An exposed hydrophobic patch mixed with acidic side chains poses a double problem: a binder has to cover the nonpolar surface while leaving the carboxylates water or polar partners. The site here is of this kind, on a DUF7718 family protein from Halomicroarcula.

Target sequence: MAEKDYIKSAGLSHLRLRFHLVTSDGEVSEFLIQLEYNHQLVDAGPDSWCAIARFDHNPQAADGHDVTEEGLHLDLLNPDGSKYDVRRGFGPVLLGDCPTFCENYLLSRAERLLINYEQRNDILDGLFRS

Starting minibinder, 71 residues: NLSKSEELLEEFRRFASAGGDGEITEEEVEEFVEEFFREQGYDISDERNYRKAKAAAEILFRRYRYWKYNR

Computed backbone of the complex, before any changes:
């Protein structure tokens, strides 16, 4: 069993990609690949990284999803971690290709995902509350 | 009555429209937002207010660039 976990710049201020992958016998066992937003941009204080968009696969967990059965889906998240929306219809992506596909998908759309997150959560308005 | 963020967005739309088809630079957006903050009574010499103005400018410039080049 091997594990790969890293943080990568998404090319925008206060936005990063988290990549988590577990393989067993050379095959994908689970992954979590997400864009994270640092609310420190608008709230003074320490780093406050929250997920804004997430792909995951965790068939071993009780509430986990299996992309080989359900297909790949993208969770769009609220600041409190709850789901705002779930996107589907990514077509057939082989499980072994999913980690790379998900990473590229999020990085190529990071600006749009961030703008939508900022708009739907009134992030700009938060700068005037205090 | 408009919230301050709504006033900022309305003022920004007018600012961006007045430039015609010319490109607005990030520096021009920063100057616009700083002036807006001063007009609203924020002390820009306060580091916290300066950082908020820079954050607002970043958000506006990101939205402007995306709108202009991805629609």
């Amino acid at each position: 069993m091997a594990e790969k976990d890293y943080i990568k710049s998404a090319g925008l201020s206060h936005l990063r990609l988290r990549f988590h992958l577990v393989t067993s016998d050379g095959e994908v066992s689970e992954f979590l690949i997400q864009l994270e937003y640092n609310h420190q941009l608008v709230d003074a204080g320490p780093d406050s990284w929250c997920a804004i968009a997430r792909f995951d696969h965790n068939p071993q967990a009780a509430d986990g999803h299996d992309v080989t059965e359900e297909g790949l889906h993208l969770d769009l998240l609220n600041p409190d971690g709850s789901k705002y929306d779930v996107r589907r219809g990514f077509g057939p992506v082989l499980l072994g290709d999913c980690p790379t596909f998900c990473e590229n998908y999020l990085l190529s759309r990071a600006e749009r995902l961030l703008i939508n997150y900022e708009q739907r959560n009134d992030i700009l308005d938060g700068l005037f509350r205090s | 009555n408009l919230s301050k963020s709504e006033e900022l967005l309305e003022e920004f739309r007018r600012f961006a429209s007045a430039g015609g088809d010319g490109e607005i630079t990030e520096e021009e957006v920063e100057e616009f937002v700083e002036e807006f903050f001063r007009e609203q009574g924020y002390d820009i010499s306060d580091e916290r207010n300066y950082r908020k103005a820079k954050a607002a400018a970043e958000i506006l410039f990101r939205r402007y660039r995306y709108w202009k080049y991805n629609r």

All structures and outcomes here are computed, not measured. Each candidate changes binder residues in the running best, initially this three-helix design.

The first candidate is S5N, in helix 1, where serine lies against target L124, D125 and F128 and hydrogen-bonds to D125. The predicted outcome is a large loss of binding. Asparagine keeps touching L124 and D125 but loses the hydrogen bond and F128, suggesting that the short hydroxyl fits where an amide cannot. Serine stays.

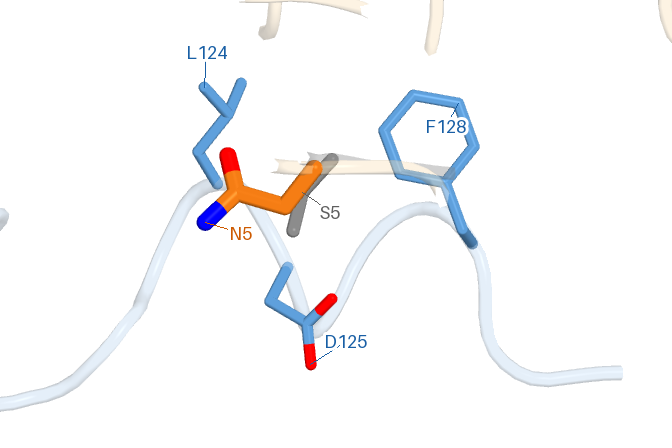
S5N beside target L124, D125 and F128, with the old side chain gray, the new one orange and target residues blue. Dashes in these pictures mark polar contacts in a single prediction; a bond that most other predictions lack is treated as absent in the text.

S5R replaces the same serine, together with A55E in helix 3, where alanine meets target L41 and L127. Predicted affinity falls steeply relative to the running best, and both are dropped. No reliable bound arrangement emerges. Losing the hydroxyl or placing a charge between leucines could each be responsible.

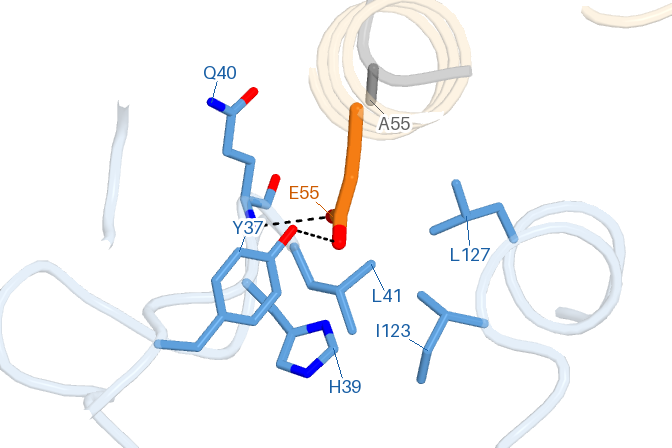
A55E with target Y37, L41, I123 and L127.

R63W replaces a helix 3 arginine that touches only target Q119. Modelled result against the running best: better, and carried forward. Tryptophan spans target I115, E118, Q119 and L124 and hydrogen-bonds to E118. Binder I59 also reaches target L41, and binder K52 bonds to the target R129 backbone. The indole probably suits this mixed surface by offering both a broad nonpolar face and an NH donor.

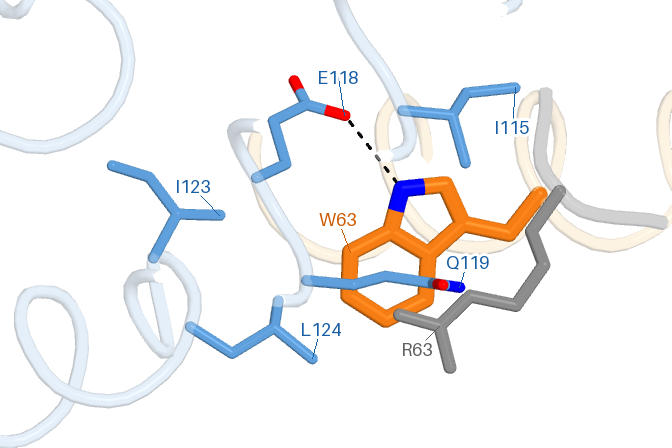
R63W with target I115, E118, Q119 and L124.

F37V shrinks a helix 2 residue resting on target F128, while R51F changes a helix 3 residue with no lasting target contact. This variant is expected to bind worse and is set aside. Valine only grazes F128, the new phenylalanine finds no steady partner, and binder R62 trades target L114 and I115 for L12. Thinner cover over F128 is a plausible cause, though neither change is tested alone.

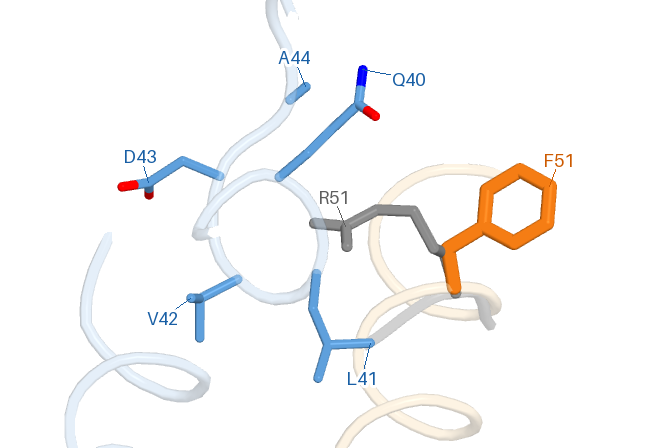
R51F near target L41, V42 and D43.

The next candidate pairs L60V with Y66F in helix 3. The leucine scarcely reaches target L124, and the tyrosine lies along target E111, R112 and I115. The computed outcome is a gain in binding, so both join the running best. Valine now rests on L124, phenylalanine keeps the tyrosine's partners, binder I59 gains target E118, and binder S5 adds a backbone hydrogen bond to target D125. The helix may seat more closely, but the credit cannot be divided.

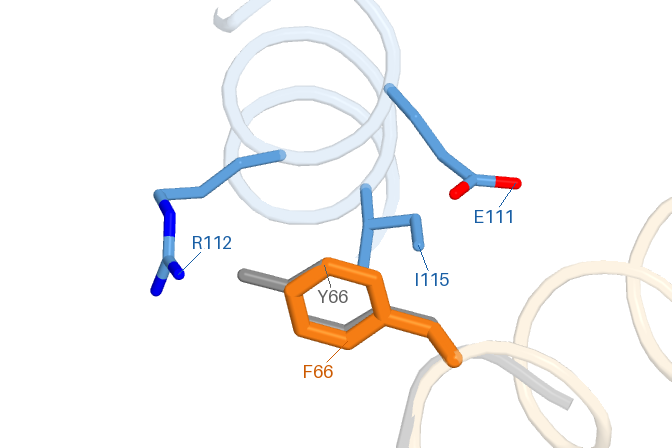
Y66F with target E111, R112 and I115.

F37Q alters the ring on target F128, and A55G removes the methyl against target L41 and L127. Modelled affinity falls far below the running best, which stands. Glutamine still meets F128, but glycine hardly reaches either leucine, and binder R62 loses target E111. Reduced nonpolar burial and glycine's poor helix propensity could both contribute.

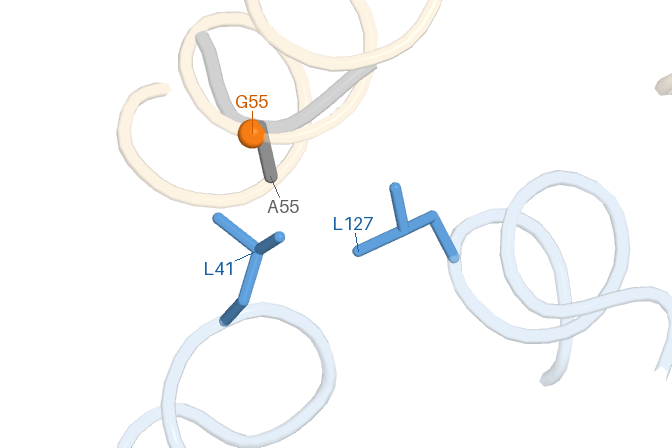
A55G with target L41 and L127.

S3Y changes a loop serine hydrogen-bonded to target D125. With it comes R62H in helix 3, where arginine lies across target E111, L114 and I115 and forms a salt bridge with E118. Prediction against the running best: worse, not kept. Tyrosine merely leans on D125. Histidine touches target L12, L114 and I115 but offers E118 only a hydrogen bond. Weaker pairing with either carboxylate may explain the loss.

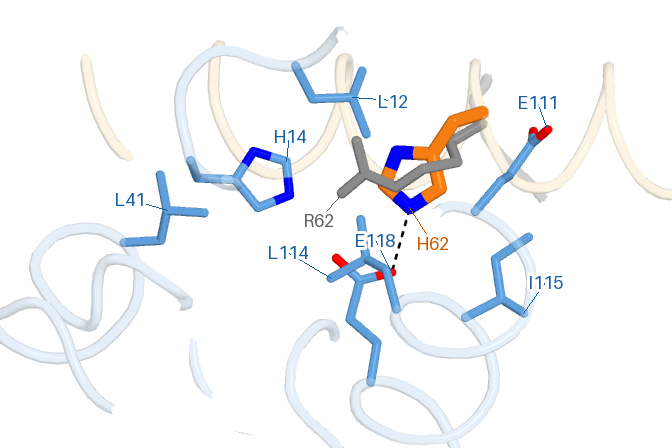
R62H with target L12, E111, L114, I115 and E118.

S5H and L8D both fall in helix 1, where the serine bonds to target D125 and the leucine covers target L124 and F128. The variant is predicted to bind far worse and is discarded. Histidine only brushes D125, and aspartate only brushes F128. Binder S3 and K4 also lose their respective holds on those residues. A bulky ring and a charge facing hydrophobic surface probably loosen this end of the helix.

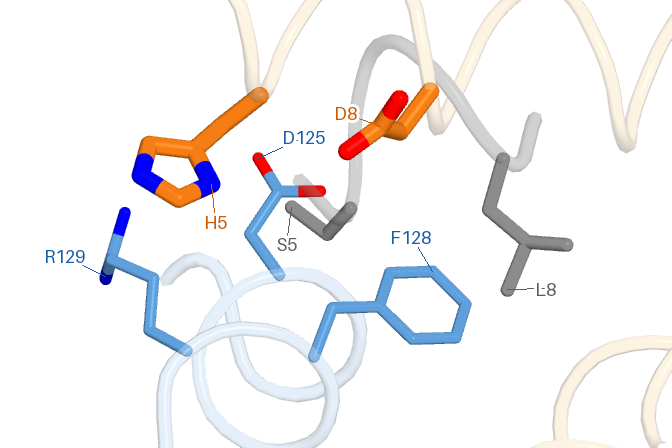
S5H and L8D near target D125, F128 and R129, with the old binder laid onto the new pose.

Y42W changes a binder loop tyrosine that touches target F128 and hydrogen-bonds to its backbone, while A56M extends a helix 3 alanine that just reaches target L124 and L127. The predicted outcome is no real change in binding, so the running best stays. Methionine contacts L124, L127 and F128, but tryptophan keeps F128 without the hydrogen bond, and binder K52 leaves L127. Gains and losses may cancel.

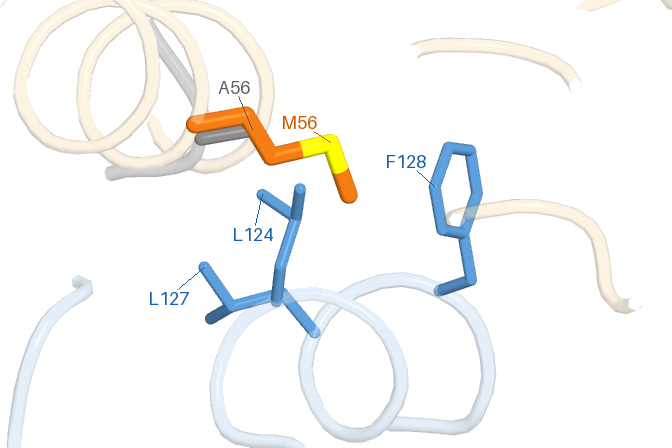
A56M with target L124, L127 and F128.

Y42L replaces that same tyrosine on target F128, now with A55M at the alanine facing target L41 and L127. Computed affinity stays about level, and neither is adopted. Leucine retains F128 without the backbone bond, while methionine keeps both leucines and adds target H14 and Y37. Position 55 apparently has room for a longer nonpolar chain, though the pair brings no net benefit.

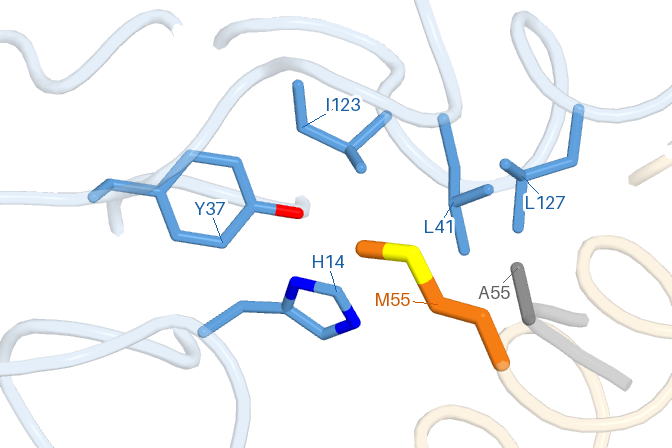
A55M with target H14, Y37, L41 and L127.

Y42F removes the hydroxyl from the tyrosine bonded to the target F128 backbone, and W63I replaces the indole spanning target I115, E118, Q119 and L124. Computed comparison with the running best: worse, not kept. Phenylalanine still touches F128, but isoleucine only skims Q119. Binder V60 loses target L124, and binder F66 loses target R112. Since the level candidates also lacked the backbone bond, losing tryptophan is the likelier cause.

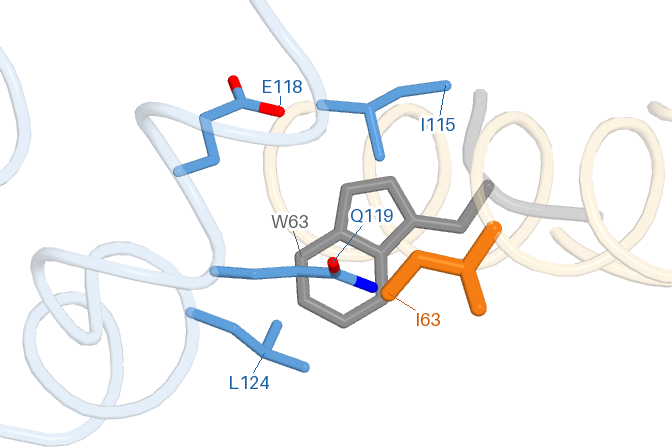
W63I with target I115, E118, Q119 and L124.

E58S and I59F change neighbors in helix 3: glutamate hydrogen-bonds to target S13, and isoleucine sits against target E118 and L124. The variant is modelled to bind far worse and is dropped. Serine loses the bond and only grazes target L12. Phenylalanine adds target I115 and Q119, but binder W63 loses E118 and binder V60 loses L124. The ring may crowd its neighbors, although the missing S13 bond could also matter.

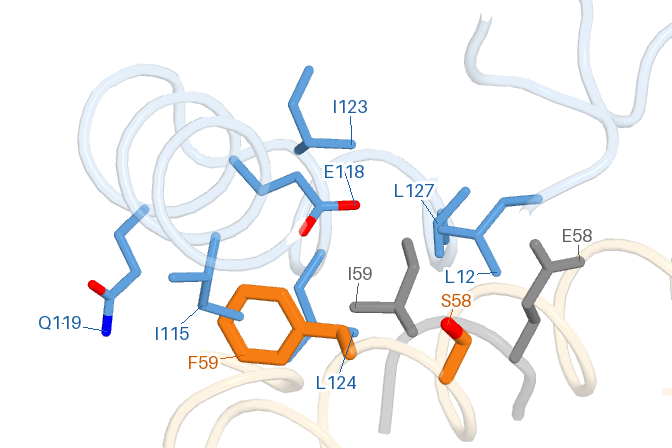
I59F and E58S with target L12, I115, E118, Q119 and L124.

L8F enlarges the helix 1 leucine on target L124 and F128. The expected outcome is a loss of binding, so leucine stays. Phenylalanine has the same partners, and some contacts appear elsewhere, but target D125 loses its bond to binder S3 and its backbone bond with binder S5. Binder I59 also leaves target E118. The larger ring probably shifts the binder's seating.

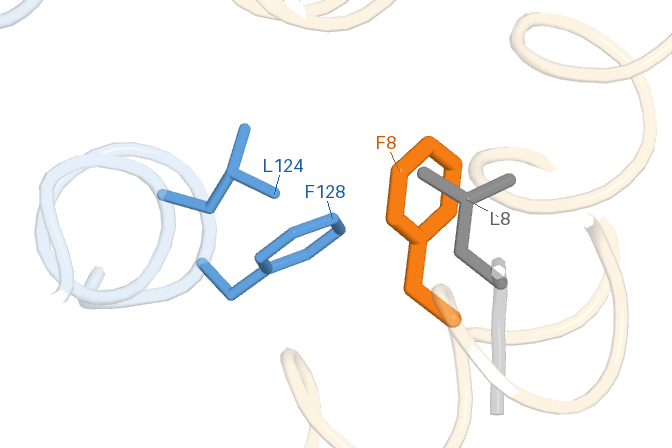
L8F with target L124 and F128.

K4M changes a helix 1 lysine lying on target F128, and R62T shortens the arginine that covers target E111, L114 and I115 and pairs with E118. Predicted affinity falls, and the running best is unchanged. Methionine keeps F128, whereas threonine retains only I115. Backbone hydrogen bonds involving binder S5 and Y42 also disappear. As with histidine at 62, the missing salt bridge is a likely contributor, though never isolated.

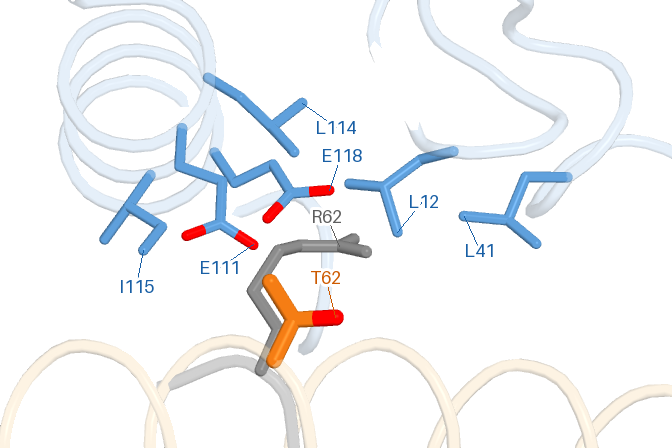
R62T with target E111, L114, I115 and E118.

I59R puts a charge in place of the isoleucine against target E118 and L124. Predicted result against the running best: far worse, not kept. The variant has no dependable docked position, so its contacts cannot be read. Despite the nearby glutamate, this spot seems to need a compact nonpolar side chain, consistent with the phenylalanine candidate.

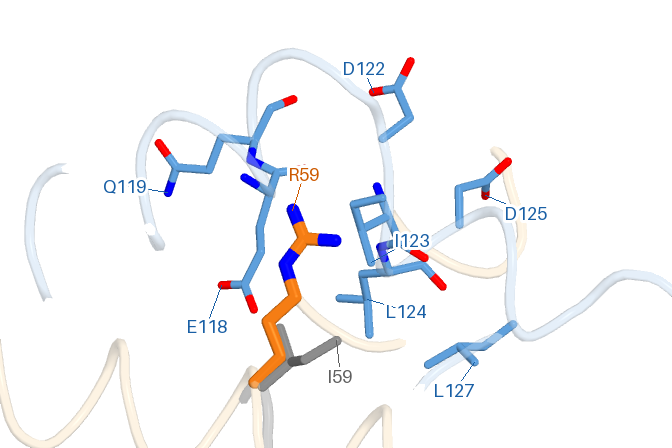
I59R laid onto the earlier design's pose, with target E118, Q119, D122 and L124.

K4P replaces the lysine on target F128, and E30L changes a helix 2 glutamate with no persistent target contact. The variant is predicted to bind better, and both are kept. Proline touches F128, while leucine stays off the interface. Farther away, binder R48 forms a salt bridge with target D43, and binder R51 touches target V42 and bonds to its backbone. Binder K52 loses target L127, and binder A55 loses target L41. Proline may steady the start of helix 1, but local contacts do not explain the gain or identify which change causes it.

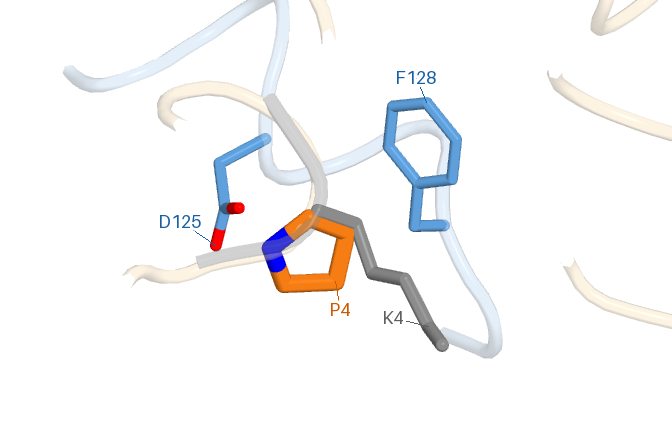
K4P with target D125 and F128.

The overall best carries K4P, E30L, L60V, R63W and Y66F. It is predicted to bind far better than the start, with a confidently modelled interface.

Final sequence: NLSPSEELLEEFRRFASAGGDGEITEEEVLEFVEEFFREQGYDISDERNYRKAKAAAEIVFRWYRFWKYNR

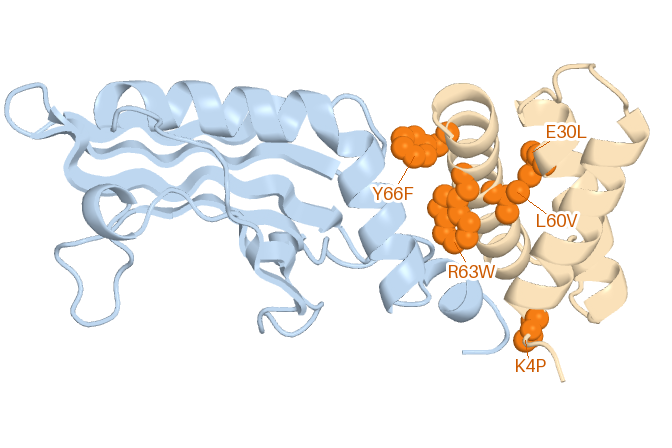
The final complex, with the target pale blue, the binder pale orange and side chains that differ from the start as orange spheres.

The predictions favor nonpolar cover over target L124 and F128: binder L8, L9, I59 and V60 on the leucine, and P4, L8, F36, F37 and Y42 around the ring. They favor a partner for each neighboring carboxylate, with small hydroxyls at binder 3 and 5 for target D125, and arginine at 62 and tryptophan at 63 for target E118. That tryptophan is the only individually isolated gain. An aromatic ring at binder 66 continues the cover along target I115, while binder R48, R51 and E58 supply polar contacts to target loops.

Binder positions 42, 55 and 56 appear to tolerate other hydrophobic residues in the pairs tried. The predictions disfavor larger side chains at 5, added bulk or charge at 8 and 59 and, on the evidence of paired changes only, glycine or glutamate at 55, shorter residues at 62 and loss of the ring at 37. Extra contact seems most useful when it leaves the existing polar pairings intact.